# A greasy patch among positive charges: reading a nanobody interface

How does one protein loop satisfy oily and charged neighbors at once? The site here poses that problem. Aromatic and aliphatic side chains form a water-shy patch, and positively charged side chains stand close by. A binder needs greasy groups where the surface is greasy, polar or negative groups where it is basic, and a shape that allows both.

The target is a flavodoxin-like domain-containing protein from Eubacteriales. The binder is a nanobody, a single antibody domain that reaches its target mainly through three loops, CDR1, CDR2 and CDR3. Residues in both chains are numbered sequentially along the sequences shown.

Target sequence: MEKTLILYEGKYGHSEKTAKILRDSLPDARCLPAAEAPEGLDDVTNLFLVFGFLAYDTAQVLKPYLKAHQEELKDKFIGVVGVGLAKQALPAFLKIIQEPMGREADGSWFVMGGYRIEQLTPEDKELLEEFWGKRGVPLTDQLHFQEENVRCIAEEIRKKLEL

Starting binder sequence: QVQLQESGGGLVQAGGSLRLSCAASGSIFRIFLMGWYRQAPGKEREFVAGIVSDGPTIYADSVKGRFTISRDNDTVYLQMNSLKPEDTAVYYCAAELLDSRTGEFNLDYWGQGTQVTVSS

In the starting model, binder Phe32 and Ile58 lie against target Trp132, binder Phe47 covers target Val137 and Pro138, and binder Glu96 forms a salt bridge with target Arg135. Every structure and every outcome below is computed, not measured, so experiments might tell a different story.

Each mutant is compared with the current lead, the best design so far. A mutation is carried forward only if its mutant becomes the new lead.

## The CDR2 loop near Met112 and His144

Q: Predict the consequence of P56D, a mutation in CDR2 of the starting design, for target engagement.

A: Probably much weaker engagement, so the starting design remains the current lead. Binder Pro56 nestles against target Met112 and His144. With Asp56 the model finds no placement it can trust, so the new contacts cannot be read. A likely reason is that a charged, water-loving side chain is a poor partner for the greasy Met112.

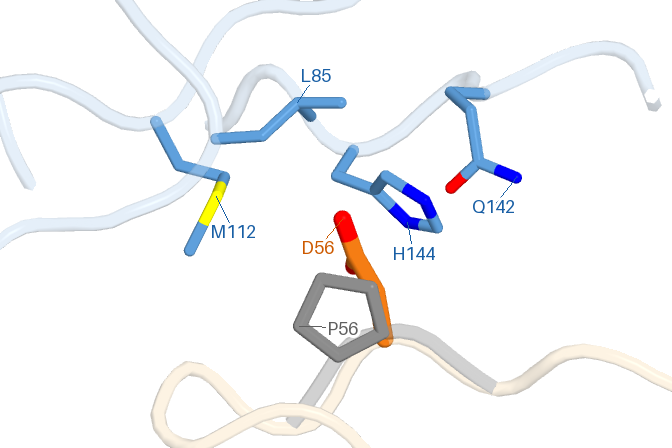
P56D laid onto the earlier design's pose, with the old side chain gray, the new one orange and target residues Leu85, Met112, Gln142 and His144 blue. In every panel, a dashed line is a polar contact in that particular model; the discussion ignores those that don't recur across predictions.

Q: Kindly let me know what you would expect P56S, at the same CDR2 position, to do to the strength of binding, if anything.

A: Probably weaken it, and by a large margin; the current lead is unchanged. Proline's contacts with target Met112 and His144 are again the ones at stake, and again the model gives no reliable pose for the replacement. Serine carries no charge, but it is small and polar, so it probably offers Met112 too little greasy surface.

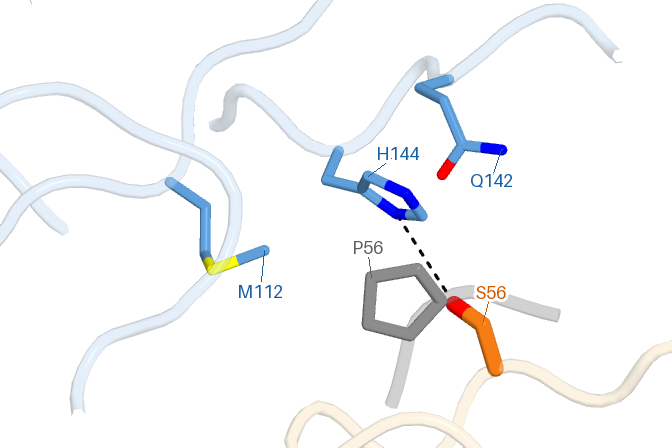
P56S, shown with target residues Met112, Gln142 and His144.

## The CDR3 loop

Q: Does the R101D variant, mutated in CDR3, weaken or strengthen the association of the binder with the target?

A: It is predicted to strengthen it, and R101D becomes part of the current lead. Arg101 has no steady contact with the target. In the mutant, the backbone of Asp101 hydrogen-bonds to target Lys95. The aspartate side chain does not make that bond, but swapping a positive charge for a negative one near a lysine plausibly helps.

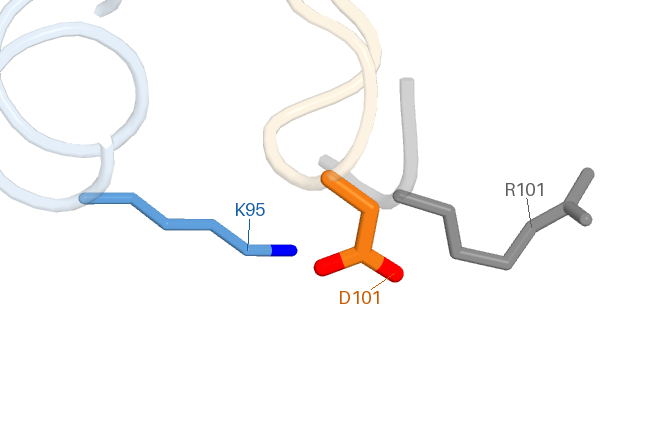
R101D, with the old binder laid onto the new pose and target residue Lys95 drawn.

Q: Predict the consequence of G103T and E104H, made together in CDR3, for target engagement.

A: Probably no real change in engagement, so neither mutation is carried forward. In the current lead, the backbone of Gly103 hydrogen-bonds to target Tyr56, and Glu104 only grazes that tyrosine. Thr103 and His104 hold no steady target contact. Elsewhere, binder Phe32 loses its packing against target Trp132, and Asp101 loses its backbone hydrogen bond to target Lys95. The contacts do not explain why so many losses leave the prediction level, and the paired mutations cannot be judged separately.

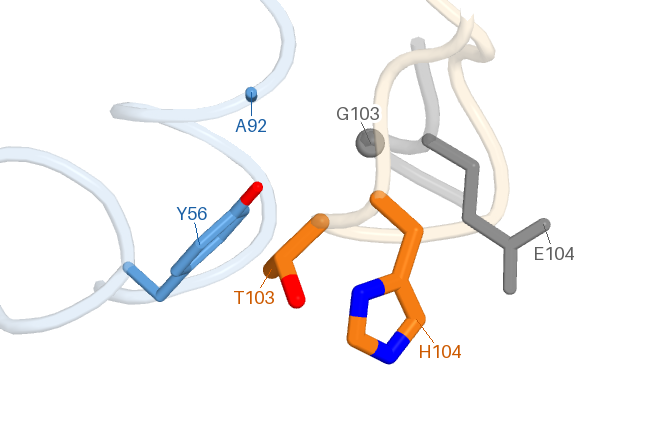
G103T and E104H, shown with target residues Tyr56 and Ala92.

## The CDR1 loop near Arg135

Q: Kindly let me know what you would expect L33G, a mutation in CDR1, to do to the strength of binding, if anything.

A: Probably weaken it severely; the current lead stays as it is. Leu33 lies against target Arg135, whose side chain has a long carbon stretch before its charged end. The mutant has no dependable pose, so its contacts are unknown. Glycine has no side chain to offer, and the lost bulk is the likely problem.

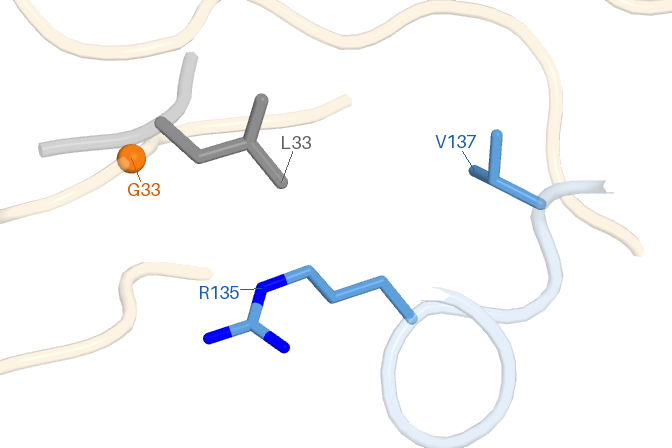
L33G, shown with target residues Arg135 and Val137.

## The CDR2 loop from residue 53 to residue 59

Q: Does the D54W variant, mutated in CDR2, weaken or strengthen the association of the binder with the target?

A: It is predicted to weaken it greatly, and the current lead is kept. Asp54 makes only light contact with target Lys87, Gln88 and Met112. For Trp54 the model offers no credible placement. Light contact need not mean an unimportant residue: the mutation removes a negative charge from beside a lysine, which may account for the loss.

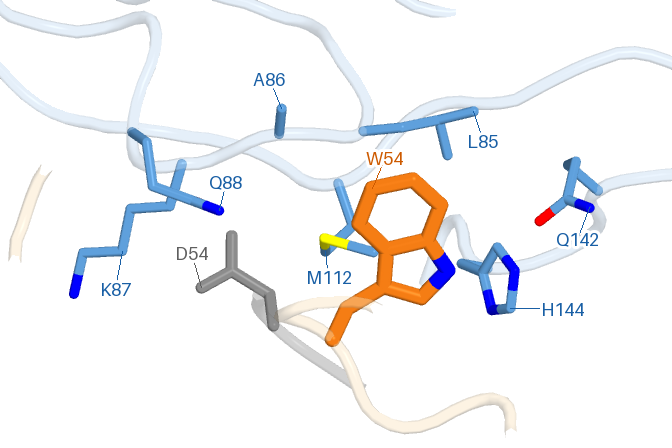
D54W, shown with target residues Leu85, Ala86, Lys87, Gln88, Met112, Gln142 and His144.

Q: Predict the consequence of D54G and Y59L, made together in CDR2, for target engagement.

A: Probably far weaker engagement, so both mutations are dropped. Asp54 lightly touches target Lys87, Gln88 and Met112, while Tyr59 brushes target Pro138. Neither replacement can be placed with confidence. Loss of the negative charge at position 54 may again contribute, but the pair does not show how much of the damage belongs to Y59L.

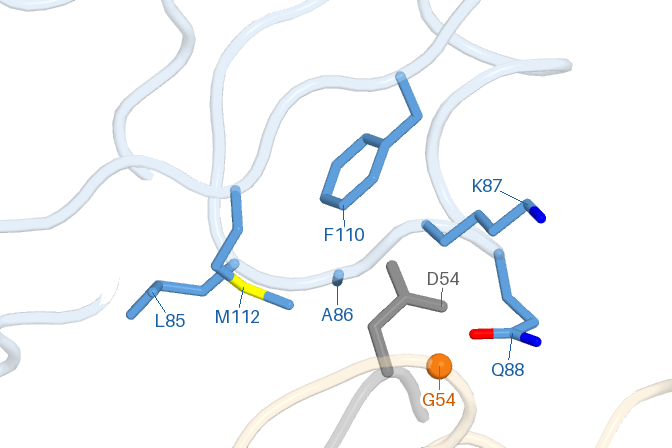
D54G, shown with target residues Leu85, Ala86, Lys87, Gln88, Phe110 and Met112.

Q: Kindly let me know what you would expect Y59R, in CDR2, to do to the strength of binding, if anything.

A: Probably weaken it, so the current lead keeps Tyr59. The position itself changes little, since Arg59 skims target Pro138 much as Tyr59 does. Further off, binder Asp54 gains a salt bridge with target Lys87, while Asp101 loses its backbone hydrogen bond to target Lys95. These mixed contacts do not settle the matter. One possibility is that an extra positive charge is unwelcome when the target surface is already basic.

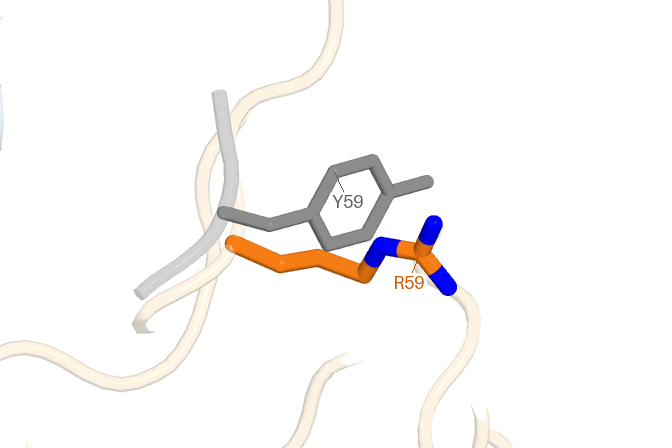
Y59R in close-up, with no target residue close enough to be drawn.

Q: Does the P56T variant, mutated in CDR2, weaken or strengthen the association of the binder with the target?

A: It is predicted to weaken it greatly, leaving the current lead in place. Pro56 still rests against target Met112 and His144, and the model cannot settle on a pose for Thr56. Threonine has more bulk than serine but keeps the hydroxyl group, and that polarity is probably a poor match for Met112.

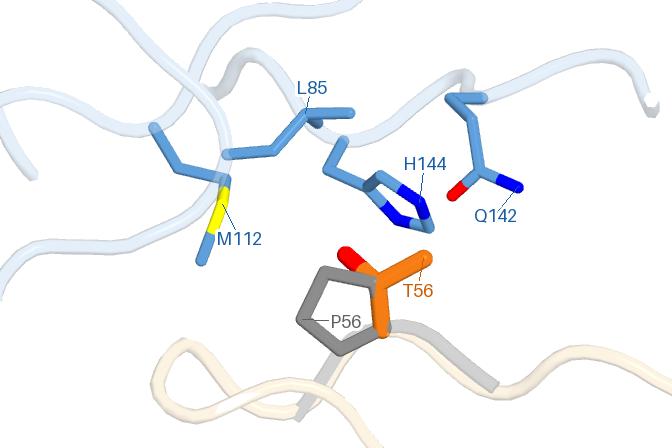
P56T laid onto the earlier design's pose, shown with target residues Leu85, Met112, Gln142 and His144.

Q: Predict the consequence of S53G, in CDR2, for target engagement.

A: Probably stronger engagement, and S53G joins R101D in the current lead. On paper the mutation costs a good deal. Ser53 packs against target Ala86, and its side chain hydrogen-bonds to target Gln88 and to the backbone of target Lys87; Gly53 merely brushes Ala86 and Gln88. Binder Leu98 also loses its contact with Gln88. In return, binder Val52 now packs against target Leu85, and Asp54 hydrogen-bonds to Gln88. Perhaps the smaller residue lets its neighbors settle closer to the target.

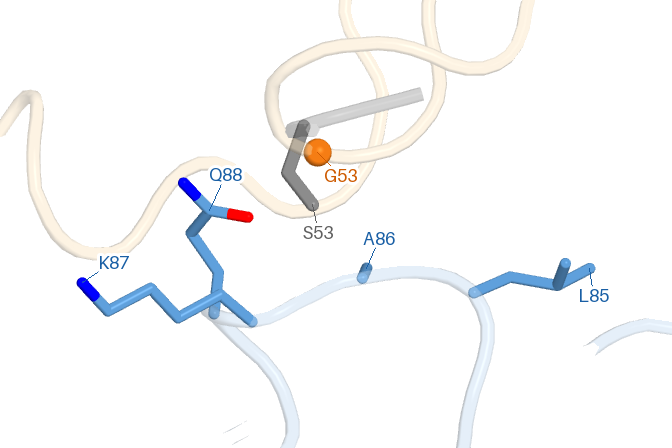
S53G, shown with target residues Leu85, Ala86, Lys87 and Gln88.

## CDR3 and CDR2 along the Lys87 to Lys95 helix

Q: Kindly let me know what you would expect L98I and S100D, made together in CDR3, to do to the strength of binding, if anything.

A: Probably strengthen it, and both mutations enter the current lead. Leu98 sits against target Ala89 and Ala92, whereas Ile98 sits against Gln88 and Ala89, still a greasy residue in a similar place. Ser100 lightly touches target Lys95; Asp100 lightly touches Pro91, Ala92 and Lys95. A negative charge near Lys95 may help, but the two mutations arrive together and the credit cannot be divided.

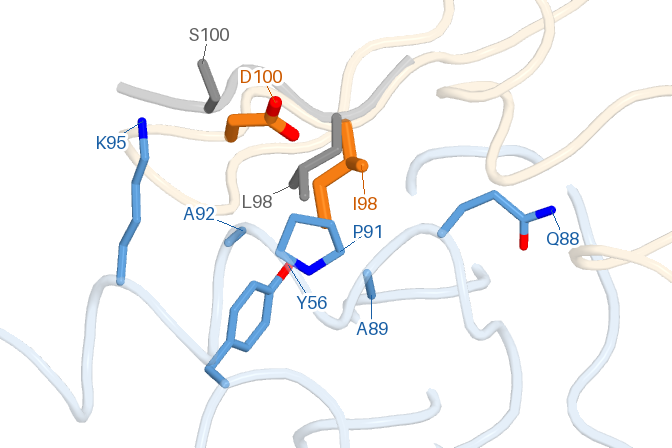
L98I and S100D, shown with target residues Tyr56, Gln88, Ala89, Pro91, Ala92 and Lys95.

Q: Does the D54S variant, mutated in CDR2, weaken or strengthen the association of the binder with the target?

A: It is predicted to weaken it, so Asp54 stays in the current lead. Asp54 now forms a salt bridge with target Lys87 and a hydrogen bond to target Gln88. Ser54 keeps only a faint contact with Gln88. Serine is polar but uncharged, so the lost attraction to the lysine is the likely cause.

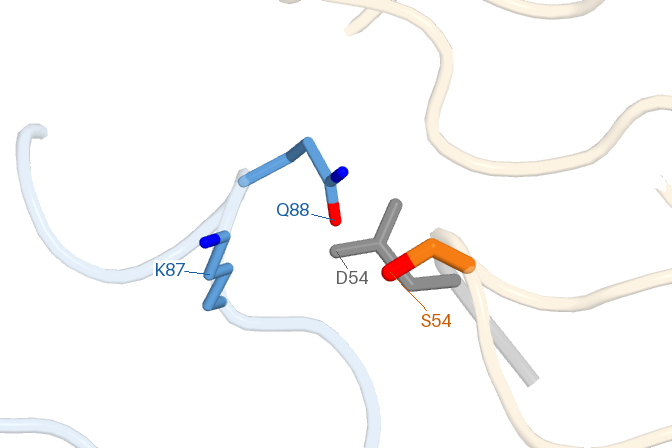
D54S, shown with target residues Lys87 and Gln88.

Q: Predict the consequence of G103A, in CDR3, for target engagement.

A: Probably no appreciable change in engagement, so the current lead keeps Gly103. Glycine just reaches target Ala92, while Ala103 packs against target Phe93. Binder Tyr37, in the framework, also gains packing against target Arg135. The contacts improve on paper without a matching predicted gain, and they do not show why.

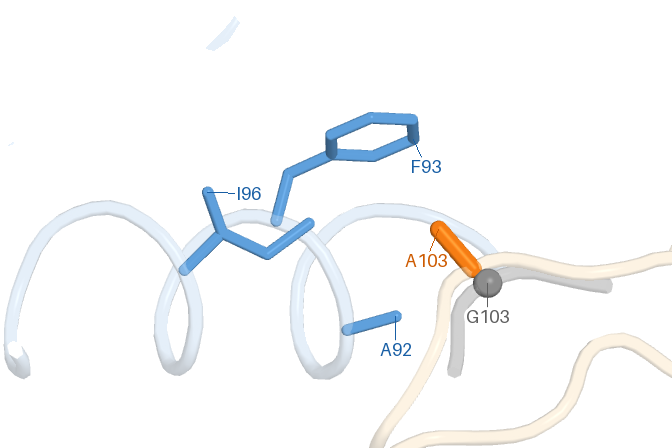
G103A, shown with target residues Ala92, Phe93 and Ile96.

Q: Kindly let me know what you would expect P56V, in CDR2, to do to the strength of binding, if anything.

A: Probably nothing much, and the current lead retains Pro56. Proline touches target Met112 and His144; Val56 keeps His144 but gives up Met112. Valine is compact and greasy like proline, which may be why it is tolerated.

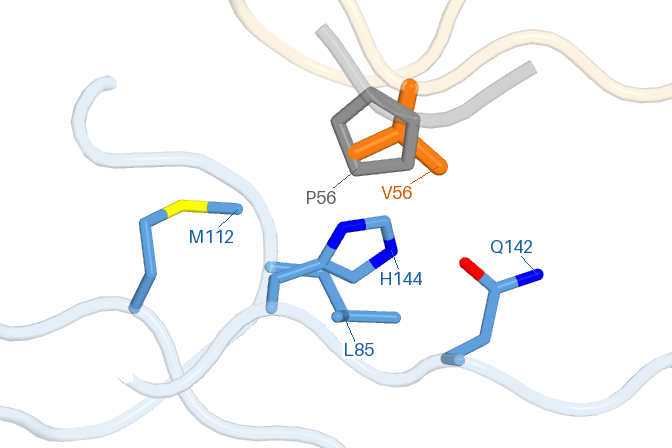
P56V, shown with target residues Leu85, Met112, Gln142 and His144.

Q: Does the P56L variant, also mutated in CDR2, weaken or strengthen the association of the binder with the target?

A: It is predicted to weaken it, so the current lead is unchanged. Leu56 keeps target His144 but exchanges Met112 for Gln142. Losing Met112 cannot be the whole explanation, because Val56 loses it too. Leucine is greasy but larger, so its size may be the difficulty.

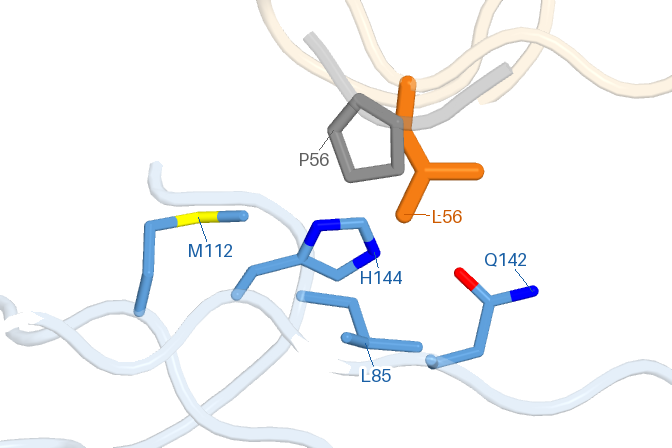
P56L, shown with target residues Leu85, Met112, Gln142 and His144.

Q: Predict the consequence of G53L, in CDR2, for target engagement.

A: Probably much weaker engagement, so Gly53 stays. Glycine only skims target Ala86 and Gln88, and the model finds no trustworthy pose for Leu53. The bulk of leucine is probably too much for a position where the smaller residue is favored.

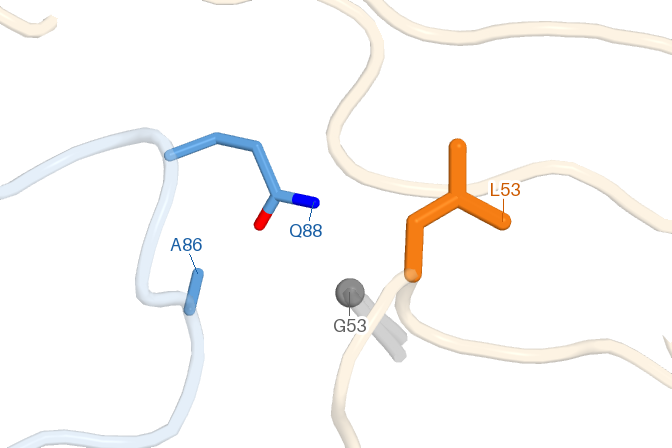
G53L, shown with target residues Ala86 and Gln88.

## The complete design

The best design overall is the starting nanobody with R101D, S53G, L98I and S100D. It is predicted to bind far better than the start, though confidence in its modeled interface is only moderate. In this model, the side chain of Asp101 forms a salt bridge with target Lys95.

Final binder sequence: QVQLQESGGGLVQAGGSLRLSCAASGSIFRIFLMGWYRQAPGKEREFVAGIVGDGPTIYADSVKGRFTISRDNDTVYLQMNSLKPEDTAVYYCAAELIDDDTGEFNLDYWGQGTQVTVSS

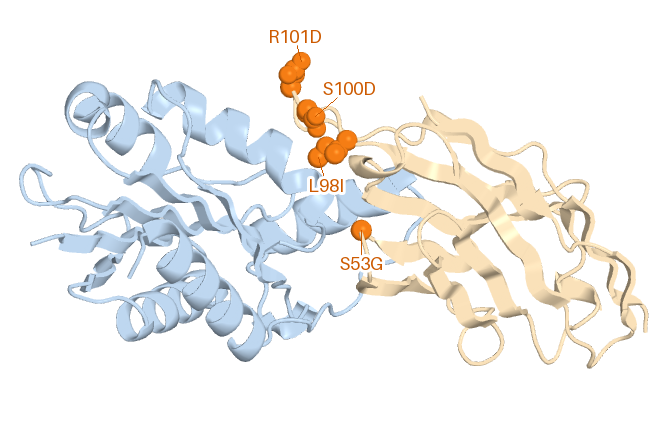
The whole final complex, with the target pale blue, the binder pale orange and the side chains that differ from the start shown as orange spheres.

## What this target wants from a binder

The predictions favor a binder that matches grease with grease and answers the target's lysines with negative charge. Around target Phe131, Trp132, Val137 and Pro138, the final model relies on binder Phe32, Phe47, Val52 and Ile58. None of these four is mutated here, so their importance is inferred from contacts alone. The same holds for Glu96, which pairs with target Arg135.

Position 33 needs a side chain: leucine serves and glycine fares far worse, though nothing between them is tried. Position 56 favors a compact, greasy residue. Proline and valine are predicted to be about equal, leucine is worse, and aspartate, serine and threonine are much worse.

Position 54 favors aspartate, facing target Lys87. Serine is worse and tryptophan far worse; glycine also fails badly, but only alongside Y59L. Position 53 favors glycine over serine, and leucine is strongly disfavored. At position 59, arginine is best avoided, while leucine remains unresolved.

In CDR3, aspartate at 101 is favored over arginine near target Lys95. Isoleucine at 98 and aspartate at 100 help as a pair, with their separate shares unknown. Position 103 appears tolerant of alanine, and changing 103 and 104 together to threonine and histidine makes little predicted difference.

A broader lesson is that counting contacts can mislead. S53G gives up hydrogen bonds and is still predicted to improve binding, while G103A gains packing and is not. Charge, polarity and size at each position are the better first questions, and experiment has the final say.